# A minibinder against an MpsC domain protein

The target was the Na+-translocating membrane potential-generating system MpsC domain-containing protein.

Target sequence: MNLASNDAKKLLAQLYNDVSRELFGVGTTLLKVTVANQMVTIQAKHKRAIRSMALAGEVPSLKLEVDFHLSLLYKRKLTEQLDNHFPEAIDVVLRDYDAHTQWAVTNILFHHPILD

Starting binder sequence: SEREEEARRLSEKILILLRRLIDLMEEILARAENGEPGDPEFRELLERFFKLIDKIQREVKRYMKIVSGEERRKARRLLRRLRRIRREFRRFQ

Folding the sequences together gives this model.
Amino acid sequence: MNLASNDAKKLLAQLYNDVSRELFGVGTTLLKVTVANQMVTIQAKHKRAIRSMALAGEVPSLKLEVDFHLSLLYKRKLTEQLDNHFPEAIDVVLRDYDAHTQWAVTNILFHHPILD
Amino acid sequence: SEREEEARRLSEKILILLRRLIDLMEEILARAENGEPGDPEFRELLERFFKLIDKIQREVKRYMKIVSGEERRKARRLLRRLRRIRREFRRFQ
């Protein structure tokens, strides 16, 4: 992998936010990209409305189900973008999202170390 | 297959639309709590809600025509939930 570290971080941040805009209509806040050897970690706080208490449980219940499936779709869309920009370089994308705090952590493991 | 690919794309579309609906519902509920329901911005949000939920129902019905088994049962349950939600939001009109 022959990408400059700063250029790679900028591209990764752009790809991450592109998926956020596609799925949620907005980018993220507090986005941080960290590179260590073969792993890239993207930490981001997603902006979402957090109030959902007015209806007798249908809205909060539907929101929970939709948020779960959207996190899976996010992982797939991001993986597609990563594969397009880093052909055959991505080993696995691991992601977790906490709906309460809206923090997401995504670890991208490359087959080989990322060099400056 | 082409039918499996169409079903996948449609389910993704429905999921994205559902996220938009949830955001819109939360905005409407927040404004109903803190503002005047007759306010033009509130009425515009409500119009967008009814247009969007109707669109989602059409897409789910289309999805039901191309899937079967558990996926079709899940889609039918979603339609029932959307009908209930739509009925509840009529109280803001």

All structures and binding outcomes described here were predicted by computation, and none was measured.

## Charged side chains on binder helices 1 and 3

The first candidate made the binder replacements Arg8Tyr and Arg81Ile. Arg8, on helix 1, lay near the like-charged target Arg76. Arg81, on helix 3, rested against target Glu58 and Leu62, formed salt bridges with Glu58 and Glu65, and hydrogen-bonded to Ser61. Predicted binding dropped relative to the starting design. Tyr8 only grazed target Arg76, Ile81 only grazed Leu62, and binder Ile85 lost contact with target Glu58. Losing the polar network of Arg81 probably outweighed any relief of repulsion at position 8.

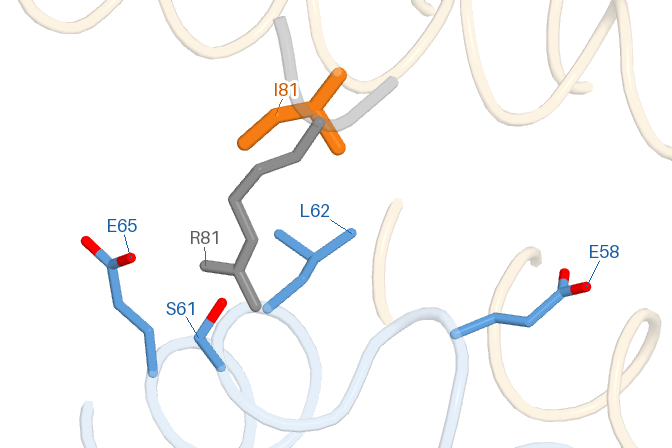
Arg81Ile near target Glu58, Ser61, Leu62 and Glu65, with the old side chain gray, the new one orange and target residues blue. The close-ups each come from a single predicted structure, whose polar contacts are dashed; the text goes by what most predictions agree on, which may be fewer bonds.

Glu12Asn and Arg19Tyr came next, both on helix 1. Glu12 touched target Leu73 and paired with Arg76 and Lys77. Arg19 lay against target Phe24, Arg48 and Leu70 and paired with Asp67, but sat near the positive charges of Arg48 and Lys63. The pair was predicted to be roughly affinity-neutral. Asn12 kept only the Leu73 contact, while Tyr19 preserved the packing and hydrogen-bonded to target Arg48. Reduced repulsion may have offset the lost salt bridges.

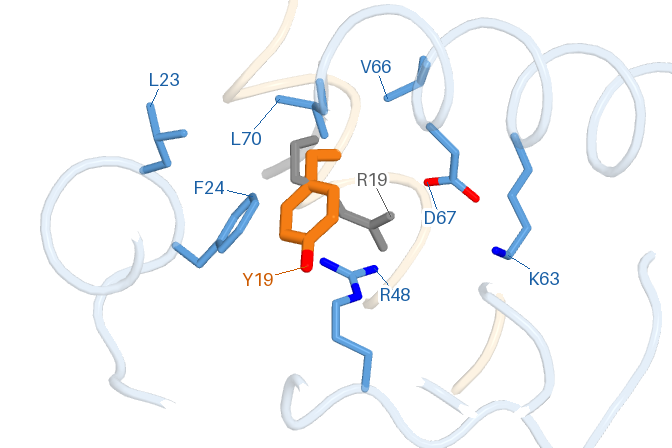
Arg19Tyr among target Phe24, Arg48, Lys63, Asp67 and Leu70.

Further along helix 1, Glu26Leu removed a salt bridge to target Lys63, and Glu33Asp shortened a residue with no stable partner. This variant was expected to bind about as strongly as the starting design. Leu26 touched target Ile50, Ser52, Leu55 and Lys63, Asp33 brushed Ala54, and binder Arg19 gained a hydrogen bond to the backbone of target Phe24. Broader packing apparently compensated for the missing ion pair.

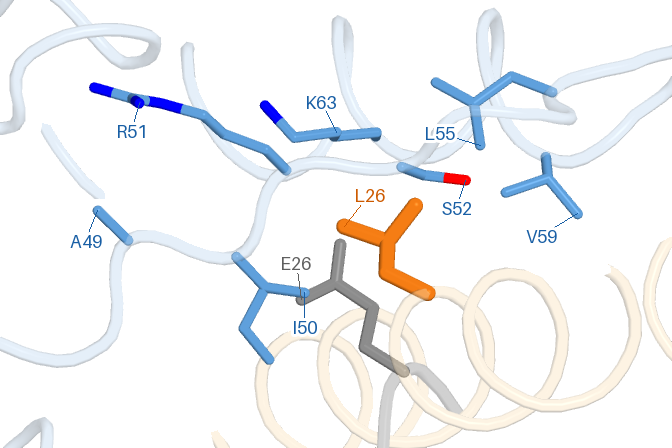
Glu26Leu beside target Ile50, Ser52, Leu55 and Lys63.

On helix 3, Arg81Tyr was combined with Arg84Asn. Arg81 held the network around target Glu58, Ser61 and Glu65, whereas Arg84 only skimmed Glu58. Computed binding fell. The binder could not be placed reliably, so no new contacts could be read, but removing positive charge opposite the target's glutamates was a plausible cause.

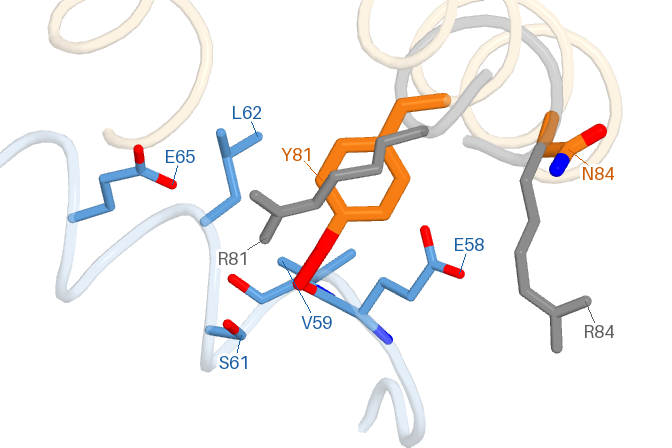
Arg81Tyr and Arg84Asn with target Glu58, Ser61, Leu62 and Glu65.

The same arginines facing target Glu58 were then changed by Arg81His and Arg84Tyr. The prediction classed these replacements as affinity-reducing. The binding pose was again uncertain. Histidine is shorter than arginine and mostly uncharged at neutral pH, so it probably could not sustain the salt bridges.

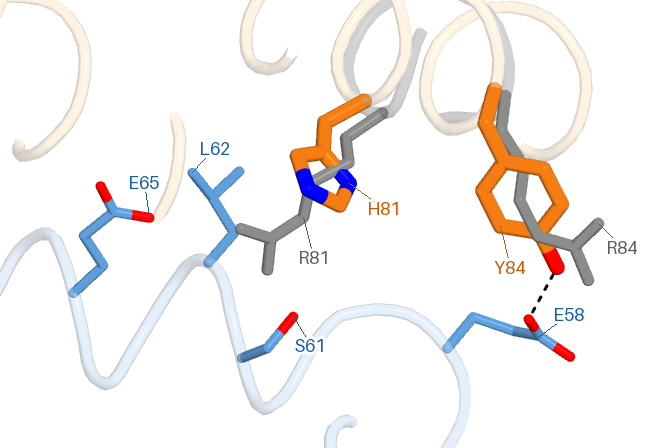
Arg81His and Arg84Tyr with target Glu58, Ser61, Leu62 and Glu65.

Glu12Asp and Glu26His altered the helix 1 glutamates that paired with target Arg76 and Lys77, and with Lys63, respectively. In the model, this variant bound about as strongly as the starting design. Asp12 kept target Leu73 and the Arg76 salt bridge, and His26 touched Lys63 without pairing with it. Binder Arg8 settled against target Arg76, and binder Arg19 hydrogen-bonded to the target's Phe24 backbone. The salt bridges to the two lysines seemed dispensable.

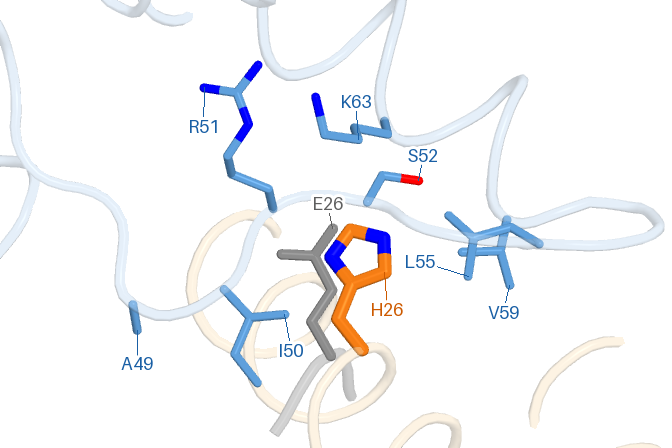
Glu26His near target Ile50, Leu55, Val59 and Lys63.

The next candidate carried Glu12Arg, reversing the charge opposite target Arg76 and Lys77, and Arg19Leu, replacing the partner of target Phe24, Arg48, Asp67 and Leu70. Predicted binding declined. Arg12 lost the salt bridges and the Leu73 contact and brought a like charge close to target Lys77. Leu19 retained only Phe24 and Leu70. Repulsion at position 12 and lost polar contacts may both have contributed.

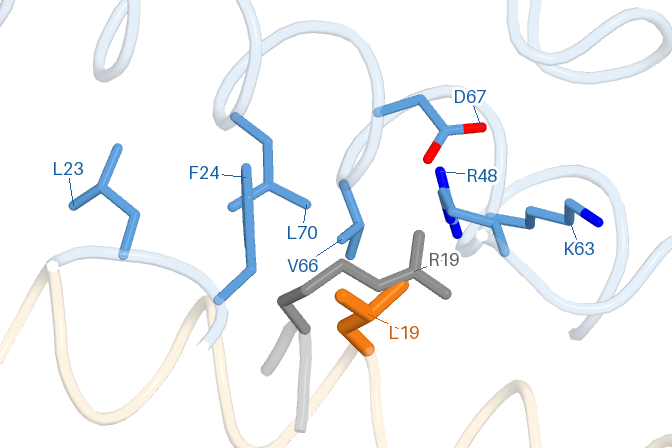
Arg19Leu among target Phe24, Arg48, Asp67 and Leu70.

## Helix 1 and the target loop from Arg48 to Leu55

Ile22Met and Leu29Val changed two nonpolar residues of helix 1. Ile22 rested on target Leu62, Lys63 and Val66, while Leu29 had no consistent contact. The pair was computed to be affinity-enhancing, and this candidate became the best design so far. Met22 kept target Leu62 and Lys63 but gave up Val66, and Val29 met Met53 and Leu55 in the target loop. Flexible methionine and smaller valine may have let the helix sit closer to that loop, though their effects could not be separated.

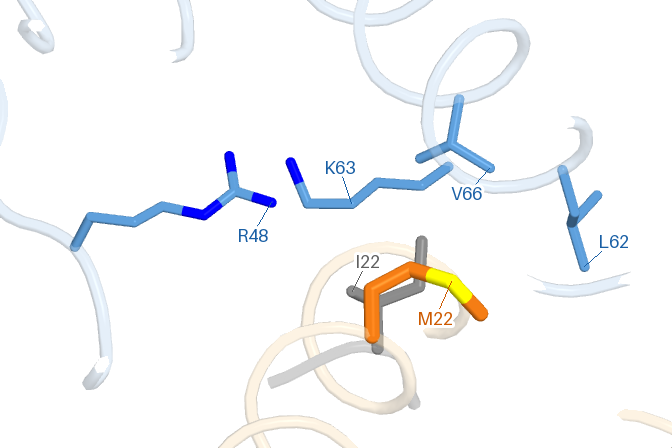
Ile22Met with target Arg48, Leu62, Lys63 and Val66.

On this new background, Glu12Tyr and Glu33Phe were tried. Glu12 still paired with target Arg76 and Lys77, and Glu33 now touched target Met53. The variant was predicted to bind much less strongly. Tyr12 lay against target Leu73 and Arg76 and hydrogen-bonded to the latter, Phe33 found no lasting partner, and binder Glu26 gained contact with target Arg51. The rings apparently did not make up for the acidic residues they replaced.

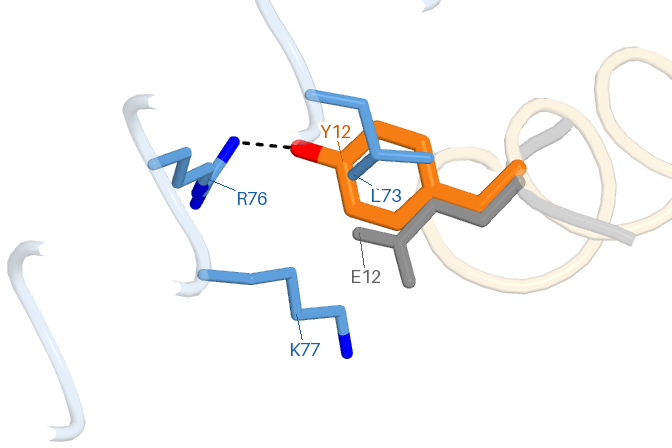
Glu12Tyr facing target Leu73, Arg76 and Lys77.

Glu12His removed the same salt bridges, and the accompanying Asp23Pro replaced a helix 1 residue that now paired with target Arg48. Modelled binding dropped sharply. No dependable pose emerged. Proline lacks the backbone hydrogen needed within a helix, so distortion of helix 1 was a likely cause, in addition to the lost charges.

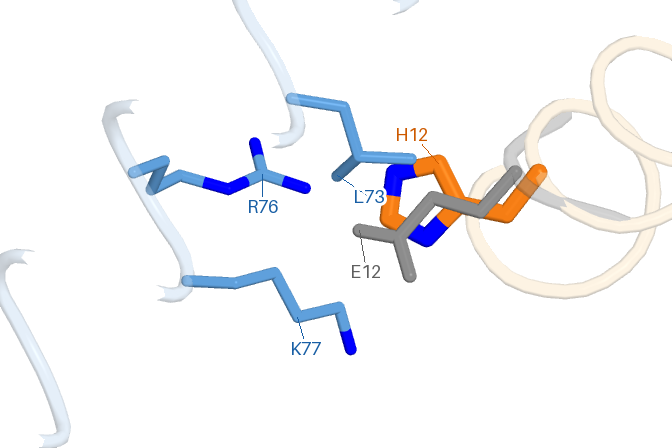
Glu12His facing target Leu73, Arg76 and Lys77.

Arg19Glu and Asp23Asn changed two binder residues beside target Arg48. Arg19 crowded it with a like charge while touching target Phe24 and Leu70, and Asp23 formed a salt bridge with it. The pair was predicted to be strongly affinity-enhancing and was carried forward in the best design so far. Glu19 kept Phe24 and Leu70 and took over the Arg48 salt bridge, despite lying near target Asp67. Asn23 hydrogen-bonded to the backbone of target Ala49. Binder Glu26 gave up its salt bridge with target Lys63, packed against Ala49 and Ile50, and bonded to the Ile50 backbone. Together, the replacements seemed to turn repulsion into attraction and secure the loop through its main chain.

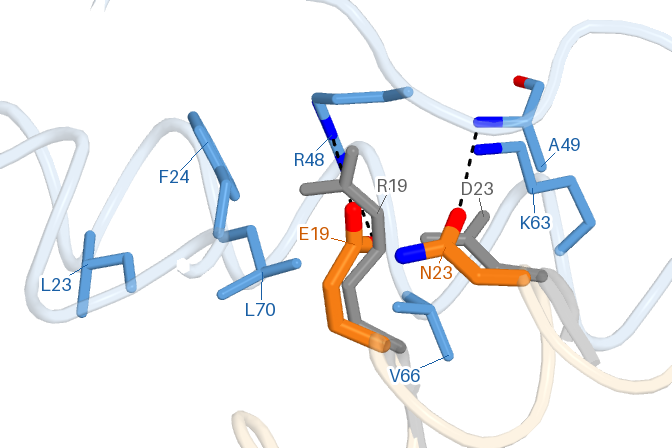
Arg19Glu and Asp23Asn with target Phe24, Arg48, Ala49 and Leu70.

## Packing around target Leu62 and Leu70

Met22Val and Arg81Lys shortened the binder residues touching target Leu62, of which Met22 also met Lys63 and Arg81 paired with Glu58 and Glu65. This variant was expected to bind less strongly than the best design so far. Val22 touched target Arg51 and Lys63, while Lys81 kept its bonds to Ser61 and Glu65 but only packed against Glu58. Neither reached Leu62. Binder Glu19 gained a salt bridge with target Arg51, and binder Glu26 traded Ile50 for a hydrogen bond to Ser52. Reach and shape evidently mattered as well as charge.

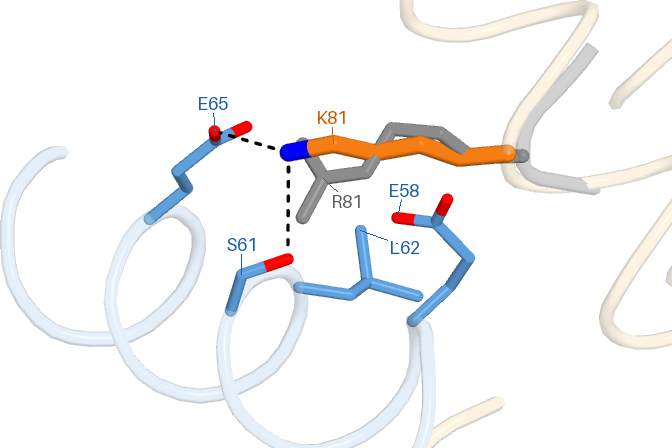
Arg81Lys with target Glu58, Ser61, Leu62 and Glu65.

Glu19Ala removed the salt bridge to target Arg48, and Leu78Ile changed a helix 3 residue that just reached target Leu62. Predicted binding fell steeply. Ala19 still touched target Phe24 and Leu70, Ile78 had no stable partner, and binder Arg20 gained a hydrogen bond to the backbone of target Glu22. The lost ion pair was the likeliest cause, although isoleucine may also have disturbed the binder's own packing.

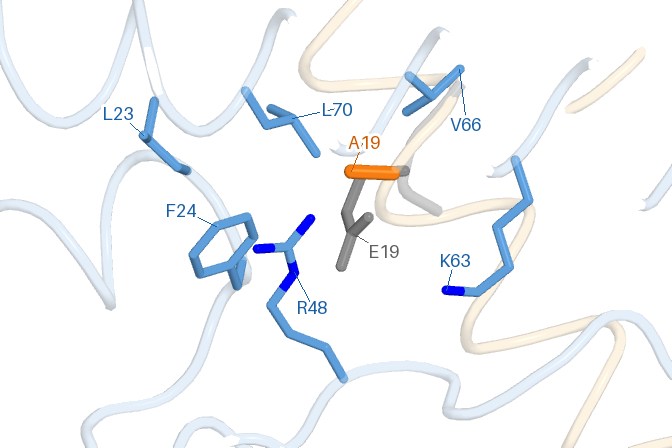
Glu19Ala among target Phe24, Arg48 and Leu70.

The following candidate combined Met22Glu, at the contact with target Leu62 and Lys63, and Phe89Val, where helix 3 covered target Leu55. These replacements were computed to be strongly affinity-reducing. Glu22 touched only target Lys63, without a salt bridge, and Val89 scarcely reached Leu55. Binder Met25 and Glu26 lost target Val59 and Ile50, respectively, though binder Glu88 met target Ala56. Poorer coverage of nonpolar surface probably explained the loss.

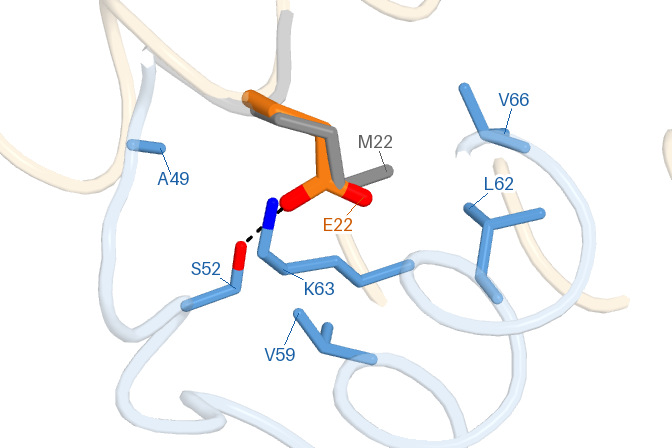
Met22Glu with target Val59, Leu62, Lys63 and Val66.

Leu18Ile and Ile85Glu affected the helix 1 contact with target Val66 and the helix 3 contact with target Glu58 and Val59. The variant was predicted to bind far less strongly. Ile18 kept Val66, but Glu85 only brushed target Met53, Ala54 and Leu55. Binder Met25, Glu26 and Val29 lost their packing against target Val59, Ile50 and Leu55, respectively. An acid at a nonpolar site beside target Glu58 may have unsettled the whole region.

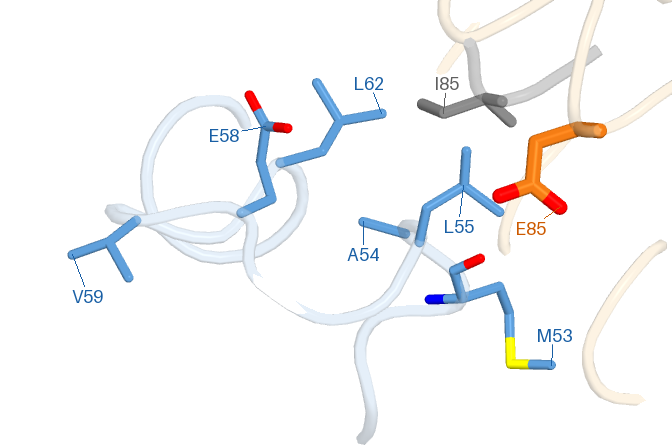
Ile85Glu near target Leu55, Glu58, Val59 and Leu62.

Ile16Thr replaced the helix 1 residue touching target Leu23, and Glu19Leu replaced the partner of target Arg48. Modelled binding weakened greatly. Thr16 made no consistent contact, and Leu19 kept only target Phe24 and Leu70. Binder Asn23 lost its bond to target Ala49, and binder Glu26 its packing on Ile50. As with alanine, nonpolar contact at position 19 seemed insufficient, though the smaller, polar Thr16 may have shared the blame.

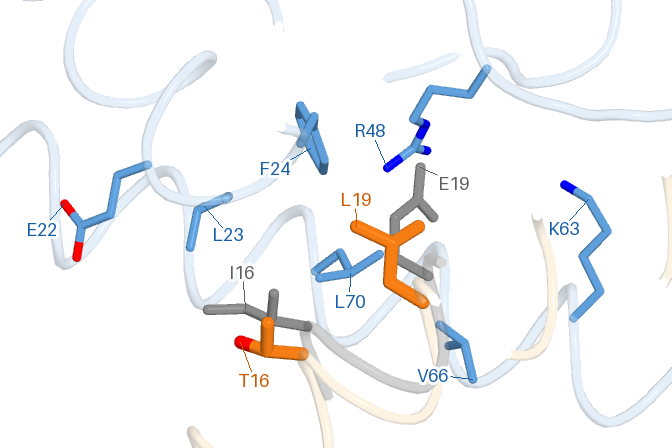
Glu19Leu and Ile16Thr with target Leu23, Phe24, Arg48 and Leu70.

Glu12Tyr, at the salt bridges with target Arg76 and Lys77, was also tried with Met22Trp, at the contact with target Leu62 and Lys63. The prediction marked the pair as affinity-reducing. Tyr12 again packed on target Leu73 and hydrogen-bonded to Arg76, while Trp22 extended its contacts to Ala49 and Val59. Binder Leu78 gained packing on target Leu62, but binder Met25 and Ile85 lost target Val59 and Glu58, respectively. The large ring may have displaced its neighbors, adding to any cost of Tyr12.

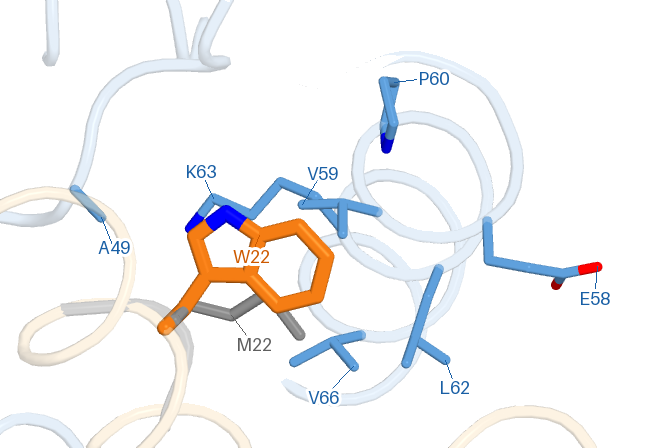
Met22Trp with target Ala49, Val59, Leu62 and Lys63.

## The interface as a whole

The best design overall carried Arg19Glu, Ile22Met, Asp23Asn and Leu29Val. It had a confidently modelled interface and was predicted to bind far better than the starting design.

Final binder sequence: SEREEEARRLSEKILILLERLMNLMEEIVARAENGEPGDPEFRELLERFFKLIDKIQREVKRYMKIVSGEERRKARRLLRRLRRIRREFRRFQ

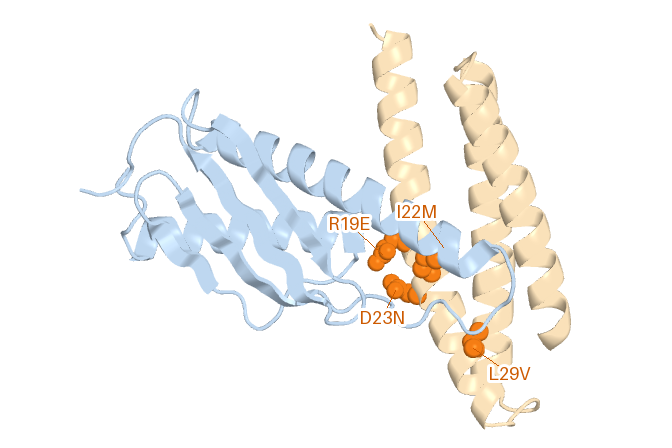
The final complex, with the target pale blue, the binder pale orange and side chains that differ from the start shown as orange spheres.

Because replacements came in pairs, preferences at single positions remained inferences. The predictions favored a nonpolar binder face, with Leu15, Ile16 and Leu18 covering target Leu23, Val66, His69 and Leu70, and Met22, Met25, Val29, Ile85 and Phe89 covering target Leu55, Val59 and Leu62. Around it, they favored binder Glu19 opposite target Arg48, with Asn23 and Glu26 hydrogen-bonding to the target backbone from Ala49 to Arg51. Binder Arg81 suited target Glu58, Ser61 and Glu65, and every candidate lacking it fared worse, even with lysine. Binder position 12, facing target Arg76 and Lys77, accepted glutamate, aspartate or asparagine.

The predictions disfavored designs with arginine or a ring at position 12, alanine or leucine at 19, valine or tryptophan at 22, acids at 22 or 85, smaller side chains at 16 or 89, or proline within helix 1.